The target is the IMPACT family member yigZ from Salmonella enterica, possibly a single domain of it.

Target sequence: MNQALRQLATQRKTPLTEYTLQCEYGQLAGIEALLGQFAGKIVSSDYQASVRLRVALPFAHVNVFSTKLADFSRGSLQLLAIEE

Starting nanobody, numbered sequentially along the chain: QVQLQESGGGLVQAGGSLRLSCAASERAERILSMGWFRQGPGKEREFAAAINWAGGSTYYADSVKGRFTISRDNDKNTVYLQMNSLKPDDTAVYYCAASRYFLTRGYYDESKYDYWGQGTQVTVSS

A model of the two together, with the target as the first chain:
């Protein structure tokens, strides 16, 4: 039952999936621009010595976004699962 | 913590097939990539195959490409390695590994994998 309801919600609205991303301050503008290309957004930011972002984007775009993120950063930026 | 349990290893004749399974624990939502590594007698551990949770992108070492297929079962948080046309050189301990990162690069790099199974022996006789 829950699986059917989730699929129905996906068909009517594209749910966003969330990930953690650790980056440097100078990479923020590029990450935000790239997220915009894939209907994603920054959900929250935690500013420390480096930046920890929570980002959200459609599941269907995660693979292509992740590939471009790695290209943008020469492999240093990779999406990380949310810690609970 | 995430726990990985491999199964399906054994003894098989050259040209034969085996399917390995790796089941992830209840905390499988922390895993965005899974892979298989192998260590043959007297060799260093090497990458065999990997798969990402979104989109199902798969990656293979050249030595297994076309013979091995990695796949997953979303309902069971399980990944499989179907090994066909097995050769004696495929004899190894096969390790399942899992990463909290969505790997599109560095999937062959052991340091990117956070969780490891204990390994299952595959022996291919001539």
């Amino acid at each position: 039952m829950n699986q059917a309801l989730r699929q129905l919600a996906t068909q009517r609205k594209t749910p966003l999936t969330e990930y953690t991303l650790q980056c440097e301050y100078g990479q923020l503008a590029g990450i935000e621009a790239l997220l915009g290309q894939f209907a994603g957004k920054i959900v929250s930011s935690d500013y420390q010595a480096s930046v920890r972002l929570r980002v959200a984007l459609p599941f269907a775009h995660v693979n292509v976004f992740s590939t471009k993120l790695a290209d943008f950063s020469r492999g240093s930026l990779q999406l990380l699962a949310i810690e609970e | 913590q995430v726990q990985l349990q491999e199964s399906g290893g054994g003894l098989v004749q050259a040209g034969g097939s085996l399917r390995l399974s790796c089941a992830a624990s209840e905390r499988a939502e922390r895993i965005l990539s899974m892979g298989w590594f192998r260590q043959g007698p007297g060799k260093e551990r090497e990458f065999a195959a990997a798969i990402n949770w979104a989109g199902g992108s798969t990656y293979y070492a050249d030595s297994v490409k076309g013979r091995f297929t990695i796949s997953r079962d979303n309902d069971k948080n399980t990944v499989y390695l179907q090994m066909n046309s097995l050769k004696p050189d495929d004899t190894a301990v096969y390790y399942c590994a899992a990463s909290r990162y969505f790997l599109t690069r560095g999937y062959y790099d052991e340091s990117k994998y956070d969780y490891w199974g204990q390994g299952t022996q595959v022996t291919v006789s001539s």

All structures here are computed, and each verdict rests on a prediction of the interface, with no affinity measured.

What happens when the binder's CDR3 takes two swaps, Thr104 to Trp and Arg105 to Leu?

Prediction: The pair is computed to be strongly unfavorable, and the variant cannot be placed reliably on the target. In the starting design, Thr104 rests against the target's helical Ser66 and Thr67, while Arg105 lies against Ala70, forms a salt bridge with Asp71 and makes a backbone hydrogen bond to Gln78. Leucine cannot pair with an acid and tryptophan may be too large, but their effects cannot be separated.

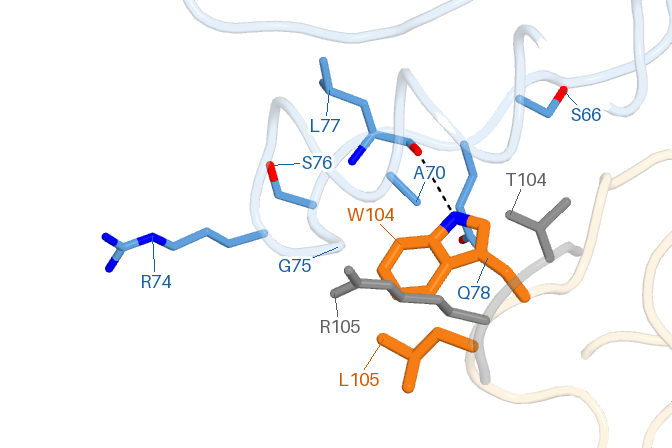
Thr104 to Trp and Arg105 to Leu near the target's Ser66, Ala70 and Gln78, with old side chains gray, new ones orange and target residues blue. Throughout, dashed lines are the polar contacts of just the one model drawn; a bond that most other predictions lack is treated as absent in the text.

How does Lys112 to Leu, also in CDR3, compare with the starting design?

Prediction: The modelled interaction is essentially unchanged. Lysine donates a hydrogen bond to the target's Gln78, whereas leucine only grazes that residue. The binder's Arg105 loses its backbone bond to Gln78 too, so both bonds seem dispensable here. The starting sequence remains the working design.

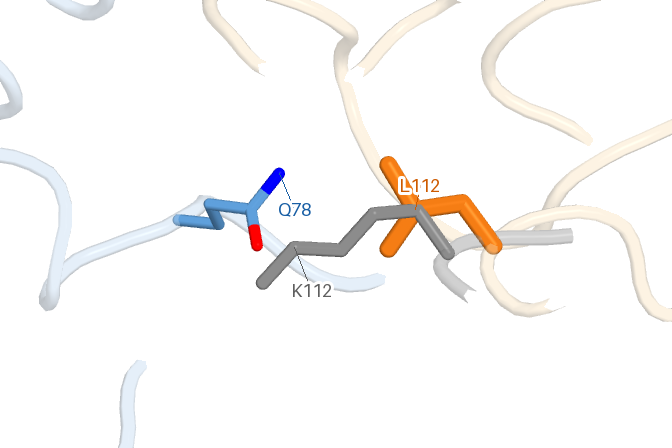
Lys112 to Leu beside the target's Gln78.

What does Phe102 to Tyr do in CDR3?

Prediction: Predicted affinity is higher. Like phenylalanine, tyrosine lies against the target's Val62, Asn63 and Ser66 and shares a main-chain hydrogen bond with Leu79. It also hydrogen bonds to Asn63, so the added hydroxyl probably supplies a polar link without sacrificing the ring's fit. Tyr102 enters the working design.

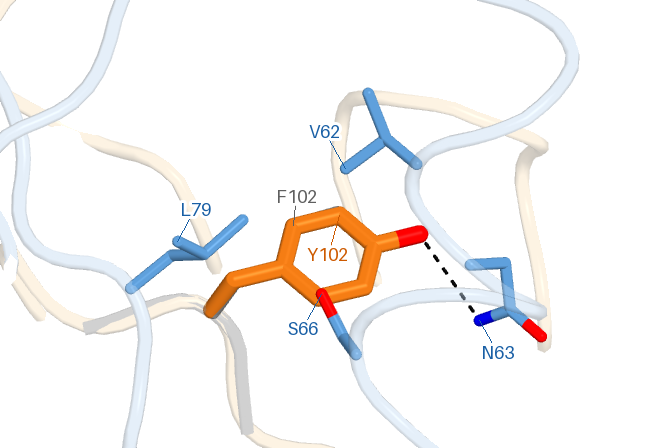
Phe102 to Tyr with the target's Val62, Asn63, Ser66 and Leu79.

And Lys112 to Leu with Tyr102 in place?

Prediction: This time the modelled interaction gets much weaker, and Lys112 stays. Leucine again gives up the hydrogen bond to the target's Gln78. The binder's Arg105 again loses its backbone bond there, and now also its contact with Gly75. Such similar losses do not explain the different outcomes, but a swap tolerated in one design evidently need not be tolerated in the next.

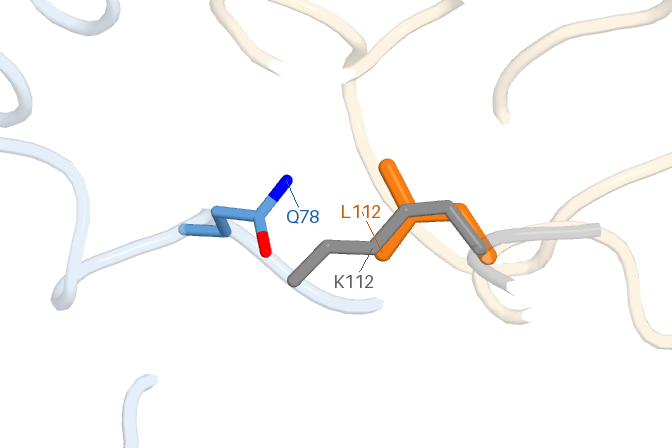
Lys112 to Leu in the Tyr102 design, next to the target's Gln78.

How does CDR2 respond to Ala54 to Phe together with Tyr59 to Glu?

Prediction: The combination is computed to be unfavorable and is dropped. Ala54 sits against the target's Phe59 and Val62, and the binder's Tyr59 brushes Asn63, but neither replacement keeps a consistent contact. Elsewhere, the binder's Arg30 gains a salt bridge with Glu84 and Thr104 a hydrogen bond to the Ser66 backbone, while Glu29 comes near the like-charged Glu84. A ring may not fit where alanine does, though either swap could be responsible.

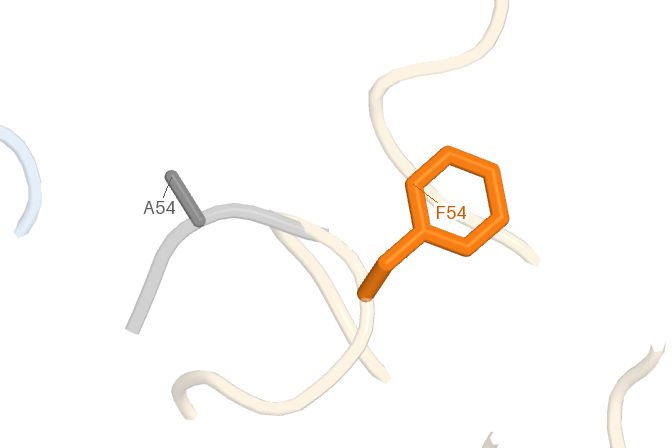
Ala54 to Phe, with the old binder laid onto the new pose and no target residue near enough to draw.

What about Ser57 to Tyr in CDR2, combined with Tyr102 to Phe?

Prediction: Predicted affinity is far lower, so neither swap is kept. Ser57 and Tyr102 each hydrogen bond to the target's Asn63. Tyr57 merely leans on that residue, and Phe102 keeps the other contacts of Tyr102 without that bond. Losing both bonds may contribute, and the return to phenylalanine undoes an earlier gain, but the share due to Tyr57 is unknown.

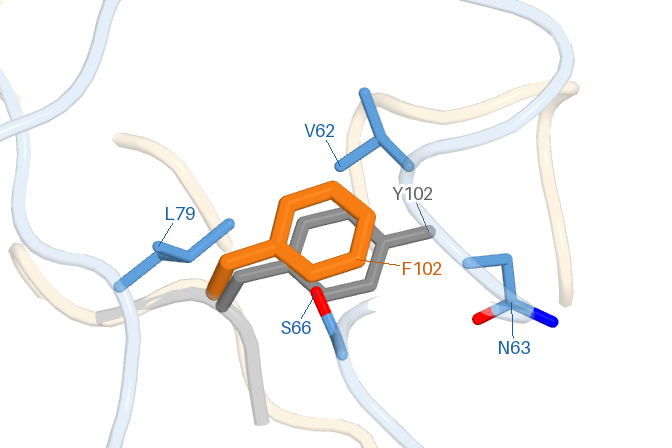
Tyr102 to Phe among the target's Val62, Asn63, Ser66 and Leu79.

What is the effect of Leu32 to Arg in CDR1?

Prediction: The swap is computed to be highly unfavorable, with no dependable binding arrangement. Leu32 nestles against the target's Tyr19, on a strand, and Leu80 and Ala81, in a loop. This largely nonpolar patch probably has little to offer a long, charged side chain. The working design keeps leucine.

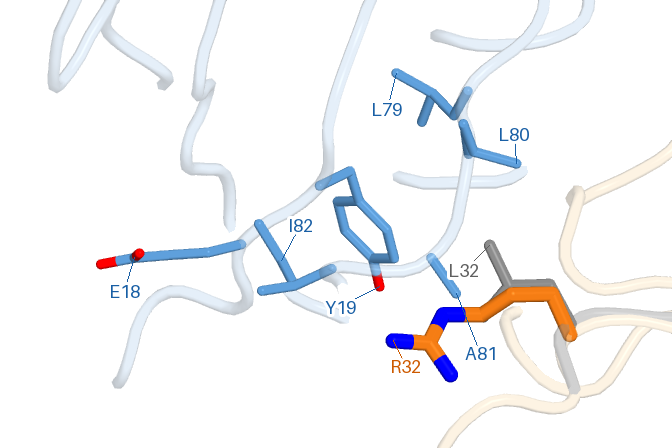
Leu32 to Arg, laid onto the earlier design's pose, near the target's Tyr19, Leu80 and Ala81.

How does Tyr102 to Asn fare?

Prediction: The modelled interaction gets far weaker, and the binder's position becomes uncertain. Asparagine could in principle hydrogen bond to the target's Asn63, as tyrosine does, but it offers little nonpolar surface to Val62. Hydrogen-bonding ability alone appears insufficient here, and Tyr102 stays.

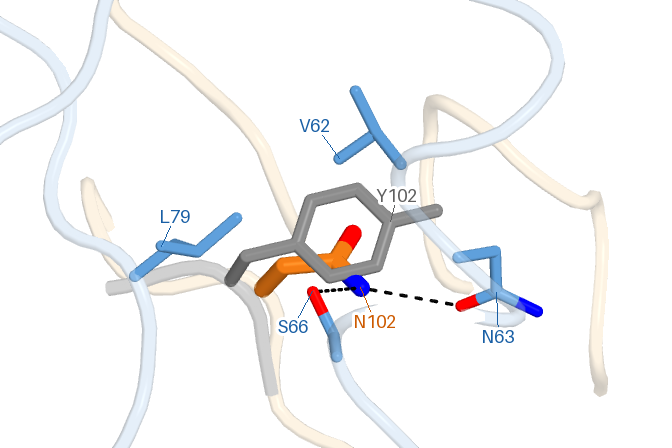
Tyr102 to Asn with the target's Val62, Asn63, Ser66 and Leu79.

And Tyr102 to Lys?

Prediction: Predicted affinity is again much lower, with no trustworthy model of the complex. Lysine has the length to reach across tyrosine's site, but none of the target residues that tyrosine touches is acidic. Its charge would probably be partly buried without a partner, and the swap is set aside.

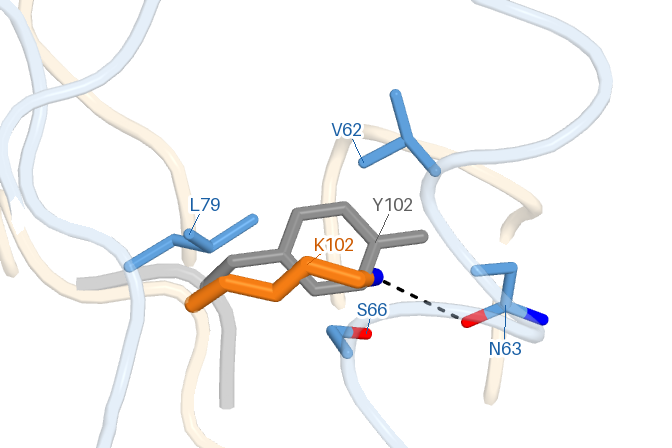
Tyr102 to Lys with the target's Val62, Asn63, Ser66 and Leu79.

Back in CDR1, what comes of Leu32 to Glu?

Prediction: The modelled interaction gets weaker, and leucine remains. Glutamate touches and hydrogen bonds to the target's Tyr19 but loses Leu80 and Ala81. The binder's Trp53 gains contact with Phe59 and Thr104 a bond to Ser66, while Arg105 and Lys112 lose their bonds to Gln78. The new links apparently do not repay these losses.

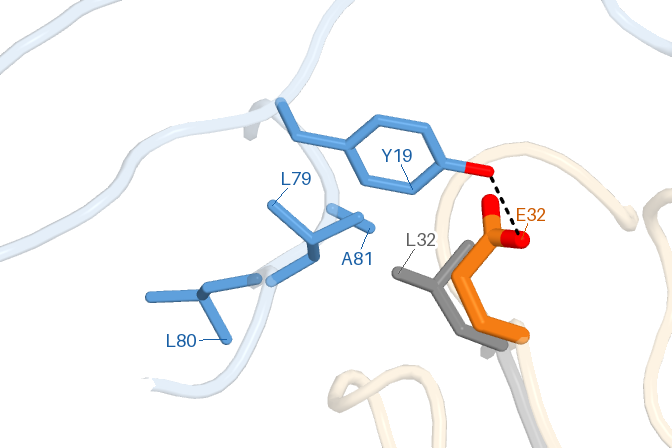
Leu32 to Glu near the target's Tyr19, Leu79, Leu80 and Ala81.

What does Leu32 to Met do?

Prediction: This swap is computed to be unfavorable and is not kept. Methionine still meets the target's Tyr19 and Ala81 but misses Leu80, and the binder's Lys112 loses its bond to Gln78. Since methionine is also nonpolar, leucine's branched shape probably matters along with its chemistry.

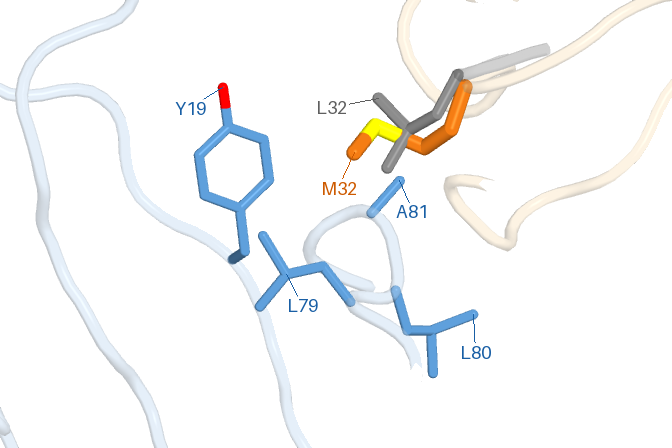
Leu32 to Met near the target's Tyr19, Leu79, Leu80 and Ala81.

What happens with Ser57 to Trp alongside Tyr102 to Val?

Prediction: Predicted affinity is higher, and both swaps join the working design. Trp57 trades serine's hydrogen bond for a broad contact with the target's Asn63 and Val64. Val102 gives up Asn63 and Ser66, keeps Val62 and the main-chain bond to Leu79, and nestles against Tyr19 and Leu79.

The binder's Thr104 moves from Ser66 to Asn63 and gains hydrogen bonds to the side chain and backbone of Thr67, while Leu32 loses Leu80 and Arg105 loses Gly75. A smaller residue at 102 may let CDR3 settle differently, but this variant cannot credit either swap alone.

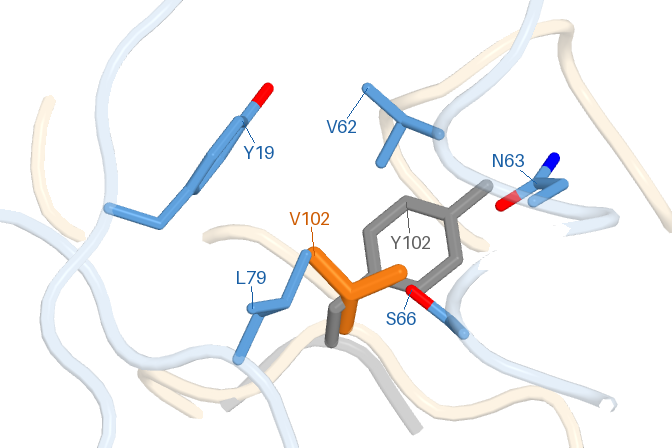
Tyr102 to Val among the target's Tyr19, Val62, Asn63, Ser66 and Leu79.

How does Arg30 to Ser in CDR1 compare?

Prediction: The modelled interaction gets weaker, so Arg30 stays. Arginine runs along the target's terminal Glu83 and Glu84, forming a salt bridge with Glu84 and a hydrogen bond to the Ile82 backbone. Serine only skims Ala81. This acidic tail seems to reward both reach and positive charge.

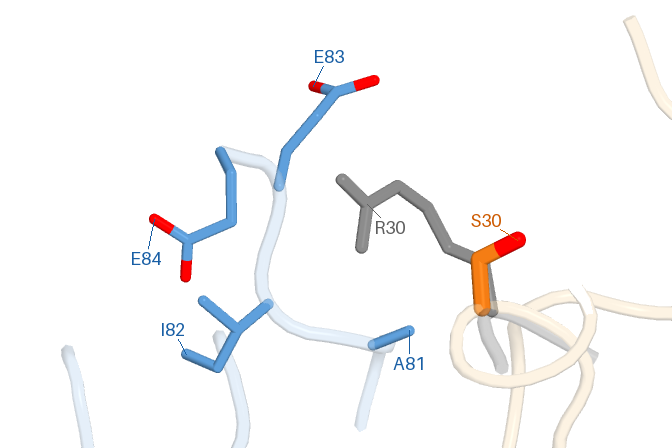
Arg30 to Ser beside the target's Ala81, Ile82, Glu83 and Glu84.

What follows from Tyr101 to Ala in CDR3?

Prediction: The swap is computed to be favorable, and Ala101 is carried forward. Tyrosine lies against the target's Gln78 and Leu80, while alanine retains only Gln78. The contacts do not explain the gain. One possibility is that a small residue makes it easier for its neighbors, Arg100 and Val102, to pair with the target's backbone.

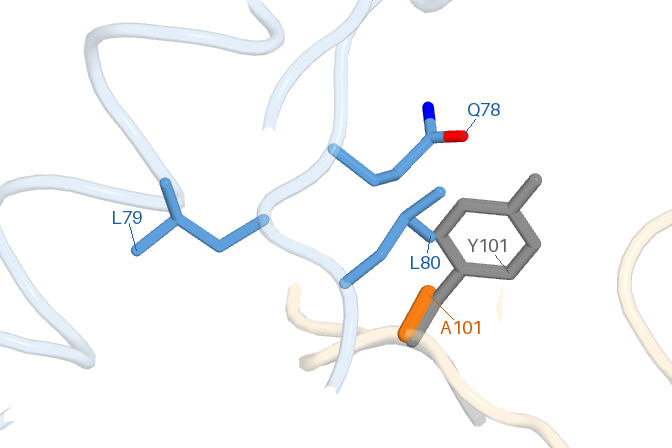
Tyr101 to Ala beside the target's Gln78, Leu79 and Leu80.

What does Trp57 to Ser do in this working design?

Prediction: Predicted affinity is lower, and tryptophan is retained. Its ring covers the target's Asn63 and Val64, whereas serine makes only glancing contact with Asn63 and does not recover its original hydrogen bond. The binder's Ala54 also loses a backbone bond to Asn63. This single swap shows that Trp57 contributes here, probably by covering the helix and steadying CDR2.

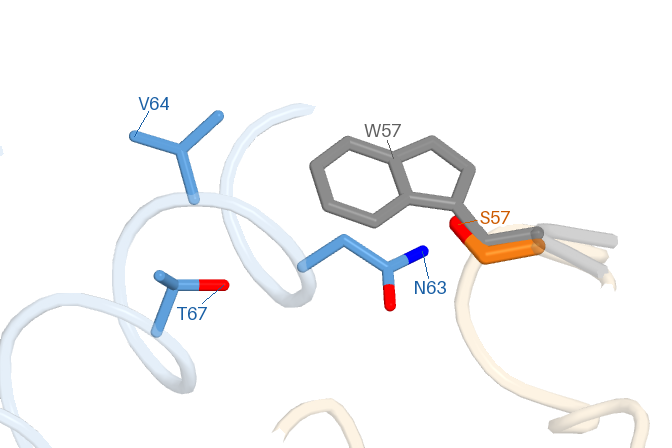
Trp57 to Ser against the target's Asn63, Val64 and Thr67.

How about Thr104 to Asn?

Prediction: The change is computed to be unfavorable, leaving Thr104 in place. Threonine touches the target's Asn63 and Thr67 and hydrogen bonds to both the side chain and backbone of Thr67. Asparagine still touches Thr67 but bonds to Asn63 instead. Threonine's short, hydroxyl-bearing side chain seems better matched to this part of the helix.

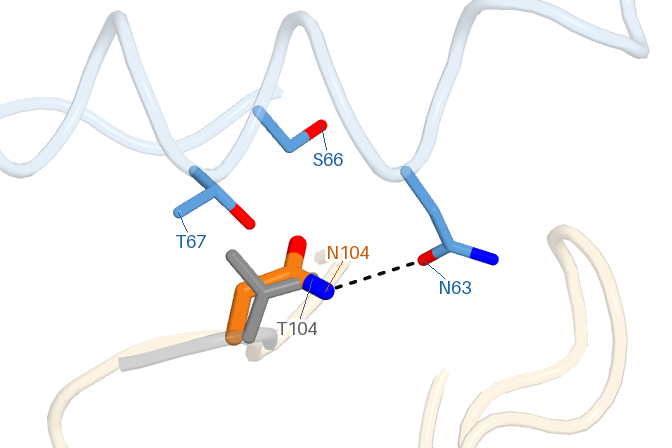
Thr104 to Asn near the target's Asn63, Ser66 and Thr67.

What is the result of Val102 to Phe?

Prediction: The modelled interaction gets much weaker, so valine stays. Both residues touch the target's Val62 and keep the main-chain bond to Leu79. The binder's Ala54 gains contact with Phe59, and Lys112 loses a hydrogen bond to the Gly75 backbone. These modest differences hardly explain so large a drop. A ring that fits the starting design may be too bulky in the rearranged interface.

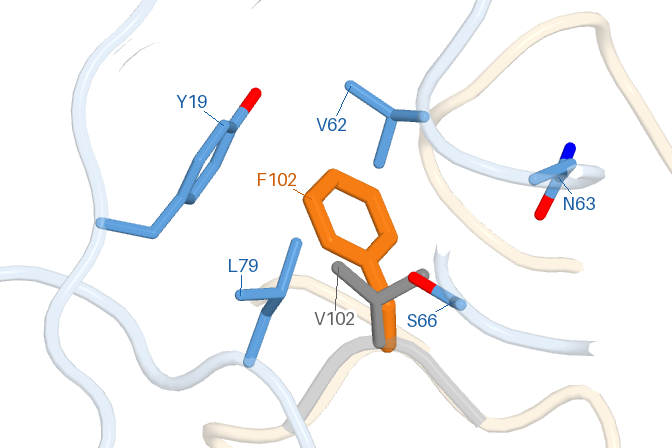
Val102 to Phe among the target's Tyr19, Val62, Asn63, Ser66 and Leu79.

What happens with Arg27 to Pro in CDR1 and Asn52 to Pro in CDR2?

Prediction: Predicted affinity is far lower, and both swaps are discarded. Arg27 only brushes the target's Glu84, and Pro27 has no lasting contact. Asn52 hydrogen bonds to Asn63, which Pro52 merely grazes. The binder's Ala54 gains Phe59, while Lys112 loses its bond to Gly75. Proline cannot donate a hydrogen bond and may distort either loop, so the cost cannot be assigned to one position.

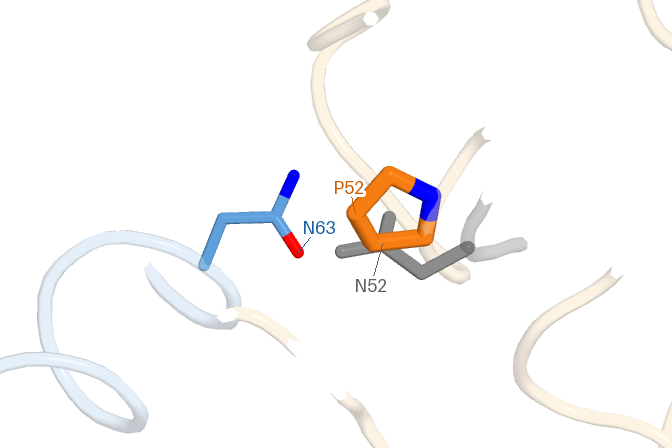
Asn52 to Pro beside the target's Asn63.

Which design comes out best overall?

Prediction: It is the working design with Ser57 to Trp, Tyr101 to Ala and Phe102 to Val. Its predicted affinity is much higher than that of the starting nanobody, and its interface is modelled with confidence.

Final sequence: QVQLQESGGGLVQAGGSLRLSCAASERAERILSMGWFRQGPGKEREFAAAINWAGGWTYYADSVKGRFTISRDNDKNTVYLQMNSLKPDDTAVYYCAASRAVLTRGYYDESKYDYWGQGTQVTVSS

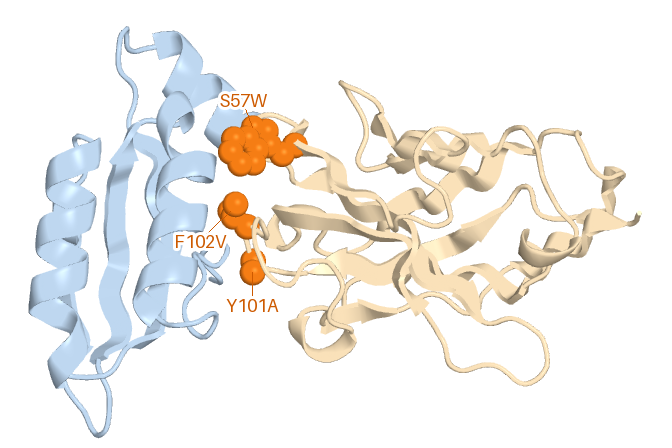
The whole final complex, with the target pale blue, the binder pale orange and the side chains that differ from the start shown as orange spheres.

What does this target want from a binder?

Prediction: The models favor a CDR3 whose main chain pairs with the target's Ala81 and Leu79 through Arg100 and Val102, with a small alanine between them. Position 102 needs nonpolar surface against Val62. Tyrosine beats phenylalanine in the starting design, and valine far outdoes phenylalanine once Trp57 and Ala101 are present.

Along the target's helix, the predictions favor the broad ring of Trp57 over Asn63 and Val64, and the hydroxyl of Thr104 at Thr67. Branched, nonpolar Leu32 suits Tyr19 and Ala81, and positively charged Arg30 suits the acidic tail, where it finally pairs with Glu83. Lys112 bonds to the Gly75 backbone and is safer kept. The binder's Asn52 and Ala54 also hold Asn63, and Arg100 and Arg105 form salt bridges with Glu83 and Asp71, though none of these four is tested alone.

The predictions argue against charge or methionine at 32, asparagine or lysine at 102, serine at 30 and asparagine at 104. They also disfavor the paired prolines and the combinations that put large rings at 54 or 104. Added bulk or an extra hydrogen bond is no guarantee of a higher predicted affinity, and each swap needs judging in the design that will carry it.